# Design review: a minibinder for a sialidase domain-containing protein

The target is a sialidase domain-containing protein from Dikarya.

Target sequence: MFGPNVFAACLALASSISFGHTAPAVGAAVEARAVADHVVTKQTIFYPPTSYKTPRTLYGRTAQLADGTLLATWENYSPEPPMVYFPIYKSSDKGQTWTSFSTVTDQVNGWGLRWEPFLYVLPQAIGSLPKGTILCAGLSVPDDLSHTKIDLYASKDNGATWSFVSSIAEGGVAISTNGYTPVWEPFLMVYKNQLVAYYSDQRDPAHGQKLVHQVSSDAVNWGAVINDVAYPTYSQRPGMTTIAPLPNGQWIMTYEYGGGPNPKNAGYPVYYRISSSPLTFNSAPGQILNAGGTVPTSSPYVVWSPSGGVNGTIAVSANSSPEIFVNTKLGDPNSWVMYNTPQWGSYSRELRVMDNPDYLLIRYEVAELVGVYVEACV

Starting binder sequence: ETPEEVSDLEKLSDDTYRIGDRIFRAVPGSKFEPVGSHPHESLQALDEDGNEYIIAIVPGRNFLAPAPPA

Computed backbone of the complex, before any changes:
């Protein structure tokens, strides 16, 4: 019988903390000791039953409430009926222990909530949703895969109950082959009093896939579809937007870039863009993430931590390796450093800067957490 | 237009598959491989009459769908 296992914050964040000392590298050693004092080791949130279909669980996401409470969700491959849903697990001890708390269920389509959940705690009121409201965006997809909808749910009671808010986007058949028209992989943030939803979009016949956003001032009514990354060559296929603010007033977006230039000919190299506004990434150049000749691939996730010196630290995960990629120079292309972690590489690993910014939570899928990480990827 | 879940996908050779009584041949150069980083795989295939299909593996499940428009 296996105990719970939660992924610990790591000292992937370099810092130039001066403790009466000389060099920025010493700051990294000090942070390592501090992280060891507060590090949550590997913890399993949920062991899926053997009745679950492969990959049993996938696409883990978290939220951090104002009081430090953590919520976790994932793609839950439970037998149907009943329709699939997003479980909500809760930790009141910074990820050391987890309990089943609630579920987000399909209230409007009769399809289930199937793929790619995203959790977001509102930093301010949006429409009738007060500050601290927890949003869950995710895909409602019928069992026959005939439709995709990115639907928005909200909890006003710290994740205990959930209500449908709106449908952000609607697409067709949920097969990734270019020419089908799904919408998927949502990311949410607030910018200048608007809720912004970013997602991957295959509906435009000029592109196999492009990255887009829509804005809403009330979370109910959504504006026009605006391009963030739309390559002129049909088969060039950006995917999976994640975004972080930088302390200089700029914004970094990461994505995987199917067919992108890569010295190693990897399939889906990680690229990033830096823009003065998160609404204008389409005007910013794409840059490959290259750490001394290592280019990560597939399903990146980006965060920024104020830890790591005057510029803080950008941290990026990817599927291709257990490392994380850090940058203490505001995304300077020659300043990426690969940092080893005791974690495993996995698809779509979320990063989270904890309430103490010296700590980084890595949410990933491994054999114990998903029960089938290695087996599901076969 | 709607994908059909199939439970009887069988590989007969390097480029030939069977679903029930139907035979599908991979389009030259096509093989099961991911499209995007998603854990989905797909194959472009022709039935015996030359109609185009996608055979898709969506984690733990197999689907047959009419090929999207060119």

All structures and outcomes here are computed, and none has been checked by experiment.

## The binder's sixth strand and the turn before it

Trial 1 makes the replacement P66I in the binder's sixth strand, and it scores above the starting design. Proline and isoleucine both form a backbone hydrogen bond with the target's Tyr180, and the only other difference is that binder Pro3 loses touch with target Ser146. The contacts therefore do not explain the gain. Isoleucine generally suits a β-strand better than proline does, so the benefit may lie in the binder's own fold. P66I becomes part of the working design.

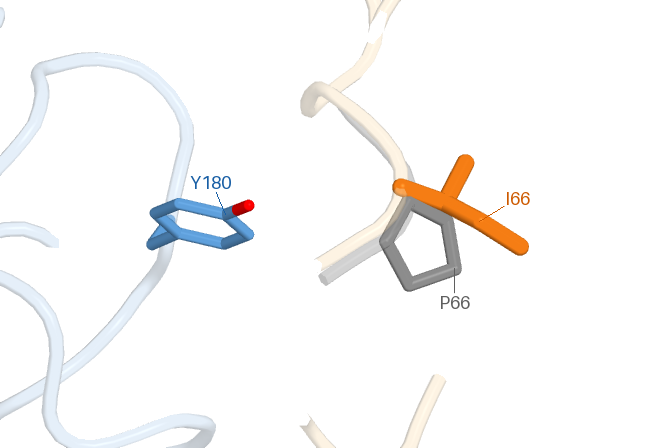
P66I beside the target's Tyr180, with the old side chain in gray, the new one in orange and target residues in blue. Throughout, dashed lines are the polar contacts of just the one model drawn; only those that persist from model to model count as bonds in the text.

Trial 2, P59N in the loop leading into that strand, is predicted to stabilize the complex. The proline rested against the target's Pro55. Asparagine preserves that contact and also reaches target Tyr77, forming a hydrogen bond that a proline side chain cannot make. Binder Arg61 also ends up farther from the like charge of target Lys53. The added polar contact is a plausible source of the gain, and P59N is kept.

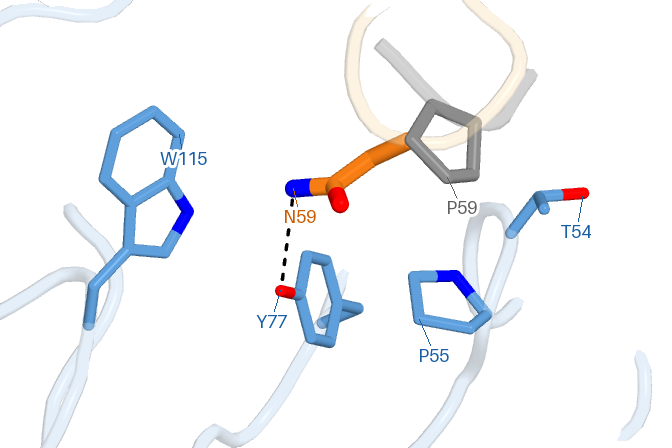
P59N with the target's Thr54, Pro55, Tyr77 and Trp115.

Trial 3 combines N59Q, G60K and P68A, and scores far below the working design. The local contacts change little. Gln59 retains the asparagine's partners and its hydrogen bond, Lys60 lies against target Thr54 where glycine only grazed it, and Ala68 meets target Gly179 and Tyr180 as the proline did. Elsewhere, binder Val35 loses target Thr177. Removing a flexible glycine and a rigid proline may disturb the binder's loops, but no single replacement can be blamed. None is kept.

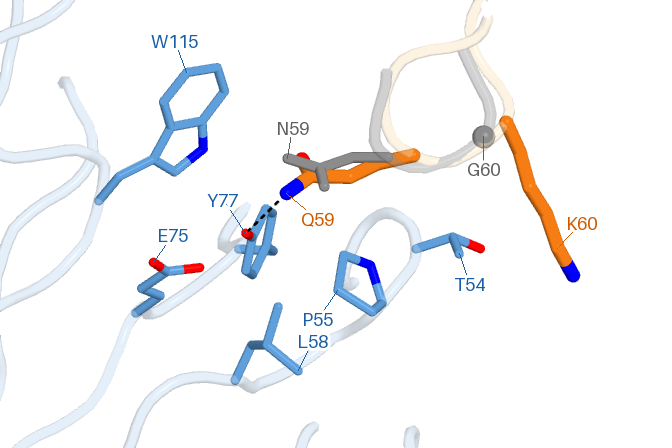
N59Q and G60K near the target's Thr54, Pro55, Tyr77 and Trp115.

Trial 4 tries A65L in the sixth strand and scores about level with the working design. Alanine scarcely reaches the target's Ile175 and Tyr180, while leucine fits against both. Meanwhile, binder Pro3 trades target Ile175 for Ser146, and binder Glu5 and Arg61 move away from like charges on the target. The leucine may simply take over part of a hydrophobic surface that Pro3 already covered. Ala65 stays.

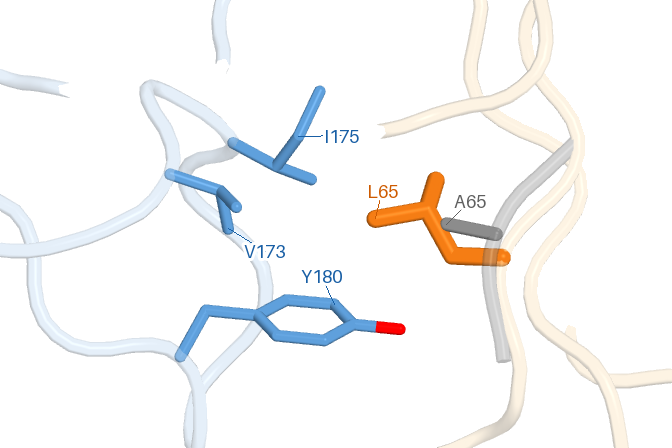
A65L with the target's Val173, Ile175 and Tyr180.

## The binder's two ends

In trial 5, P3S in the N-terminal loop is strongly disfavored by the calculation. Pro3 sits on a hydrophobic patch formed by the target's Leu145, Val173 and Ile175. With serine, the complex cannot be modelled reliably, so there are no new contacts to compare. A small, polar residue probably covers this patch poorly and leaves the terminus more mobile. The working design keeps Pro3.

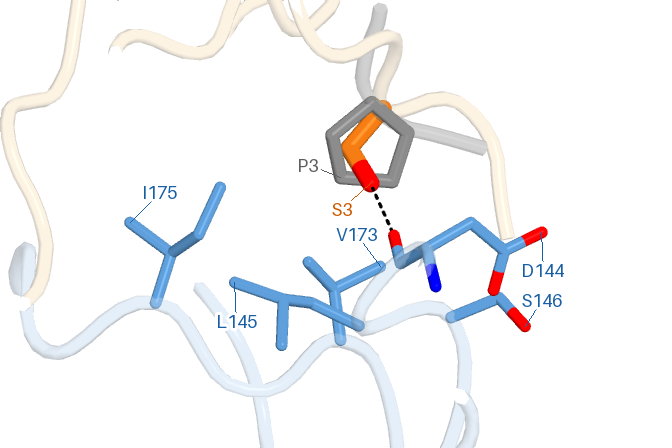
P3S near the target's Leu145, Ser146, Val173 and Ile175.

Trial 6 brings together G60P, I66V and P68G, which are predicted to destabilize the complex severely. Beforehand, Gly60 skims the target's Thr54, Ile66 hydrogen-bonds through its backbone to target Tyr180, and Pro68 lies against target Gly179 and Tyr180. Afterward, the binder has no dependable placement. Stiffening one loop while loosening the tail could be responsible. As in trial 3, both Gly60 and Pro68 are replaced, so their roles cannot be separated. The set is dropped.

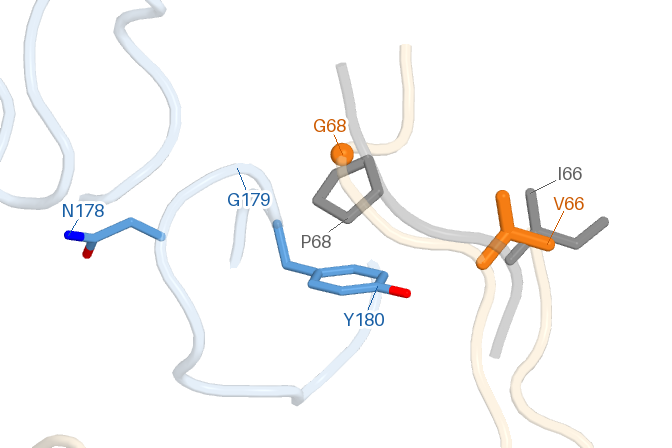
P68G and I66V beside the target's Asn178, Gly179 and Tyr180.

## The target's Pro55 and Asp143 region

Trial 7 introduces P39V, in the loop before the binder's fourth strand, and is computed to be favorable. Proline touched the target's Leu58, whereas valine settles against target Pro55. The loop also gives up contacts: binder Ser37 loses its backbone and side-chain hydrogen bonds to target Glu256, and binder Val35 loses target Thr177. Releasing the proline's constraint may let the loop sit more comfortably, though the contacts alone do not account for the gain. P39V joins the working design.

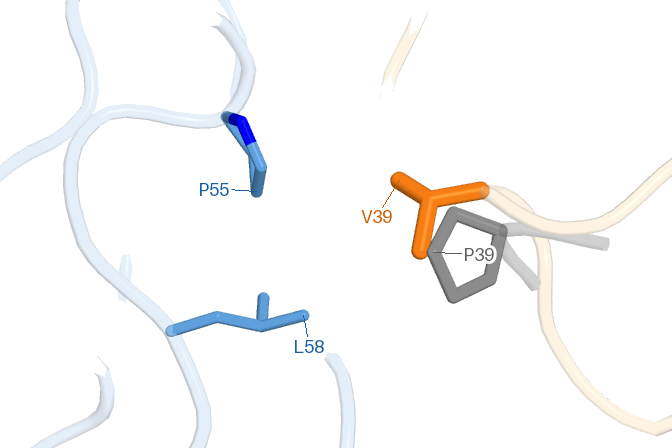
P39V with the target's Pro55 and Leu58.

With R61N in the sixth strand, trial 8 scores far below the working design. Arg61 forms a salt bridge with the target's Asp143 and a hydrogen bond to that residue's backbone. The shorter, neutral asparagine loses both and only brushes target Lys53 and Thr54. It does remove a positive charge from beside target Arg114, but that relief appears to be worth much less than the pairing with Asp143. Arg61 is retained.

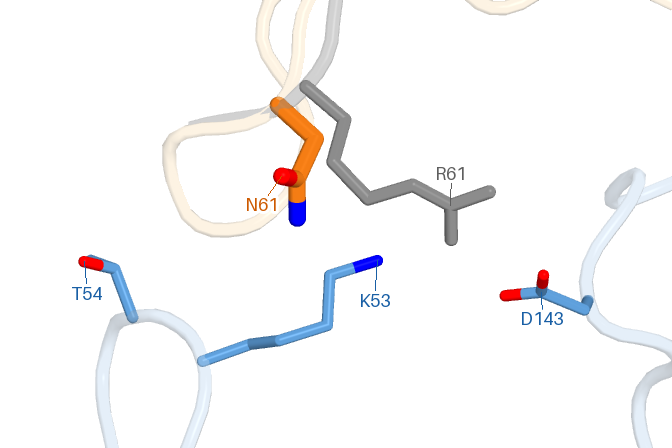
R61N with the target's Lys53, Thr54 and Asp143.

## Peripheral positions and the target's Leu145 and Ile175 patch

Trial 9 makes E1V, S13D and Q44H together, and the calculation favors the set. Binder residue 1 is only marginally in touch with the target's Val173, whether it is glutamate or valine. Positions 13 and 44, in the first and fourth strands, have no consistent target contact before or after. The interface offers no explanation, and the gain cannot be assigned to any one replacement. All three are carried forward.

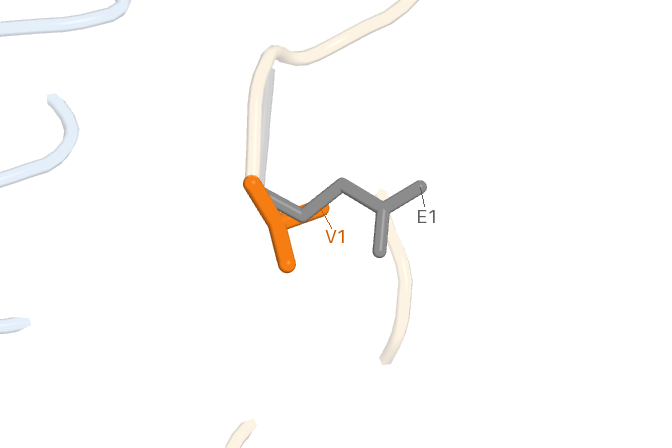
E1V, with no target residue close enough to be drawn.

Trial 10, comprising A56S, F63I and A67S, is computed to be highly unfavorable. In the working design, Ala56 in the fifth strand contacts the target's Ile175, Phe63 in the sixth contacts target Leu145, and Ala67 in the tail lightly touches target Tyr180. The variant yields no trustworthy arrangement of the two chains. Placing a hydroxyl against Ile175 and removing an aromatic ring from Leu145 could each harm this nonpolar patch, but the trial does not distinguish them. The working design is unchanged.

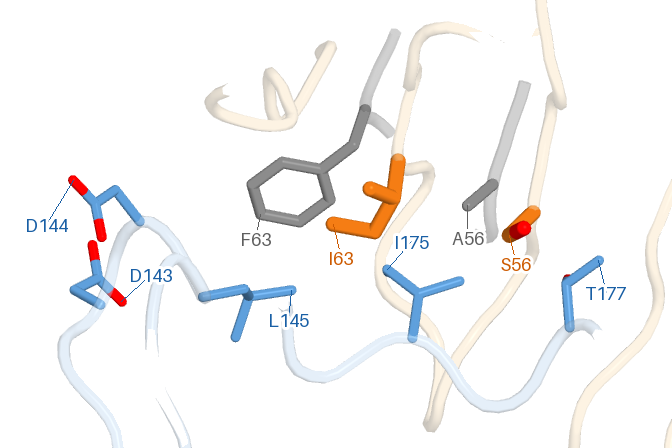
F63I and A56S near the target's Asp144, Leu145, Ile175 and Thr177.

## Contacts with the target's Tyr347 and residues 144 to 146

Trial 11 puts H38L into the loop before the binder's fourth strand and is disfavored by the calculation. Histidine and leucine both lie against the target's Tyr347. Around them, binder Ser37 loses that tyrosine and binder Val39 picks up target Leu58, suggesting a shift of the loop. A flat, polar ring may suit this spot better than a branched aliphatic group does. His38 stays.

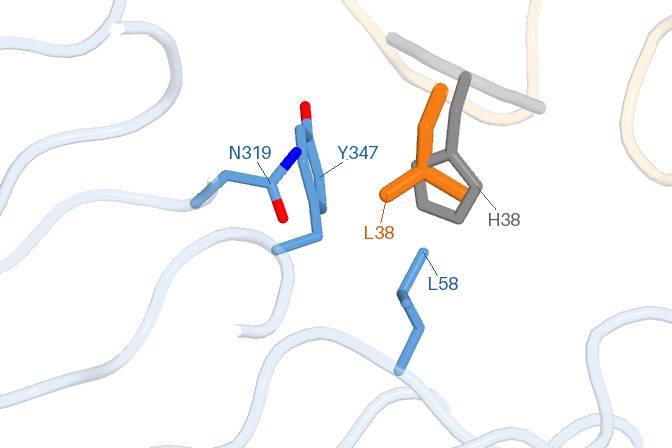
H38L with the target's Leu58, Asn319 and Tyr347.

The N-terminal replacement T2L, in trial 12, scores below the working design. Threonine contacts the target's Asp144 and Ser146, while leucine keeps only Ser146. Next door, binder Pro3 comes away from target Leu145. The larger, nonpolar side chain probably fits this polar rim poorly and shifts the neighboring proline. Thr2 is retained.

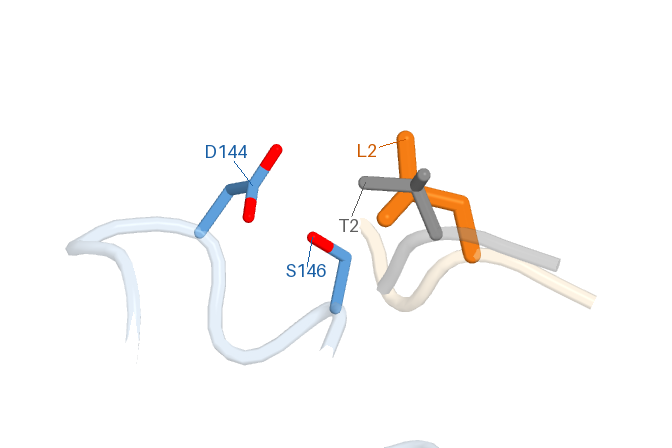
T2L beside the target's Asp144 and Ser146.

In trial 13, F63L alone is predicted to destabilize the complex greatly. Phenylalanine rests on the target's Leu145, but leucine meets target Ile175 instead. Binder Ala56 loses its own contact with Ile175, and binder Val39 loses target Pro55. Hydrophobicity alone seems insufficient here, and the ring's size and shape probably help seat the binder. That reading also fits trial 10, although the isoleucine there came with other replacements. Phe63 stays.

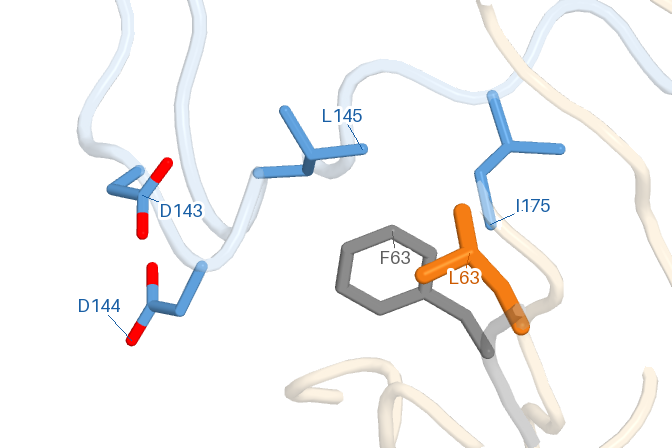
F63L with the target's Asp143, Asp144, Leu145 and Ile175.

## The loop facing the target's Ser176 and Tyr268

Trial 14 tests V35R, which is computed to be unfavorable. Valine, in the loop before the fourth strand, contacts the target's Ser176 and Arg237 and makes a backbone hydrogen bond to Ser176. Arginine still touches Ser176 but loses the bond and brings a positive charge close to Arg237. Binder Gly36 also loses its backbone hydrogen bond to target Tyr268, while binder His38 and His40 part from target Tyr347 and Trp184, respectively. Repulsion and added bulk likely displace the loop, and Val35 is kept.

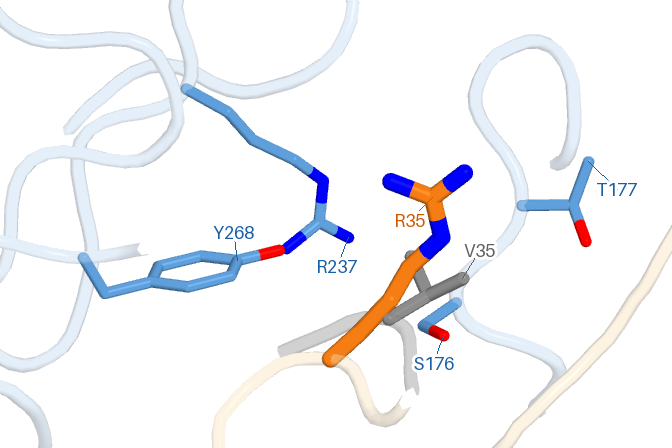
V35R among the target's Ser176, Thr177, Arg237 and Tyr268.

Trial 15 makes G36S in the same loop and is predicted to destabilize the complex. Glycine's backbone hydrogen-bonds to the target's Tyr268, whereas serine touches the tyrosine without that bond. The backbone bond from binder Val35 to target Ser176 disappears too. This position may need glycine's small size or conformational freedom to align both bonds. Gly36 is retained.

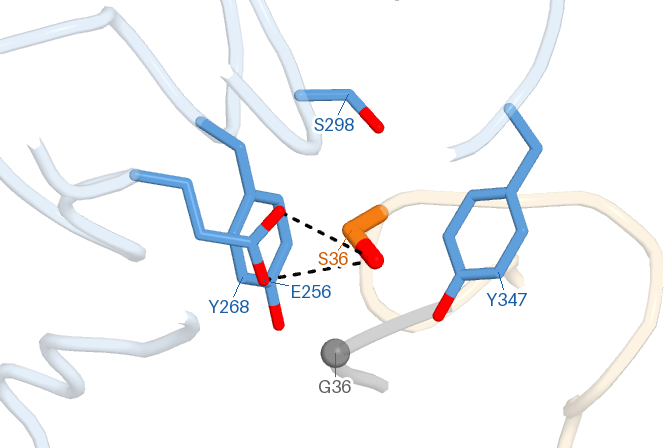
G36S, with the old binder laid onto the new pose, near the target's Glu256, Tyr268, Ser298 and Tyr347.

## The resulting design

The best design is the one reached in trial 9, carrying E1V, S13D, P39V, Q44H, P59N and P66I. It scores far above the starting design, and its interface is predicted with confidence.

Final binder sequence: VTPEEVSDLEKLDDDTYRIGDRIFRAVPGSKFEPVGSHVHESLHALDEDGNEYIIAIVNGRNFLAIAPPA

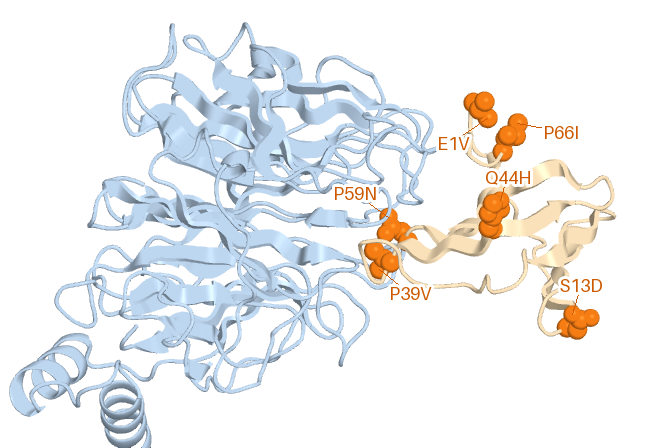
The whole final complex, with the target in pale blue, the binder in pale orange and side chains that differ from the start as orange spheres.

## What this target wants from a binder

The predictions favor well-shaped nonpolar cover for the target's Leu145, Val173 and Ile175, especially proline at binder position 3 and phenylalanine at 63. Binder Ala56 and Val58 also line this patch, while extra bulk at 65 brings no computed gain. At its polar edge, the calculation prefers threonine to leucine at binder position 2, and strongly prefers arginine to asparagine at 61, where a long, positive side chain pairs with target Asp143.

In the loop before the binder's fourth strand, the predictions favor valine at 35 and glycine at 36, which preserve backbone hydrogen bonds to target Ser176 and Tyr268. They also favor histidine at 38 against target Tyr347 and valine at 39 against target Pro55. Asparagine is preferred to proline at binder position 59, where it reaches target Tyr77, although its hydrogen bond does not persist in the final model. Isoleucine is preferred to proline at 66, beside target Tyr180.

The predictions argue against a positive charge beside the target's Arg237, a side chain at binder position 36, and the loss of Pro3, Arg61 or Phe63. Binder Gly60 and Pro68 deserve caution, though the evidence for them comes only from combined replacements.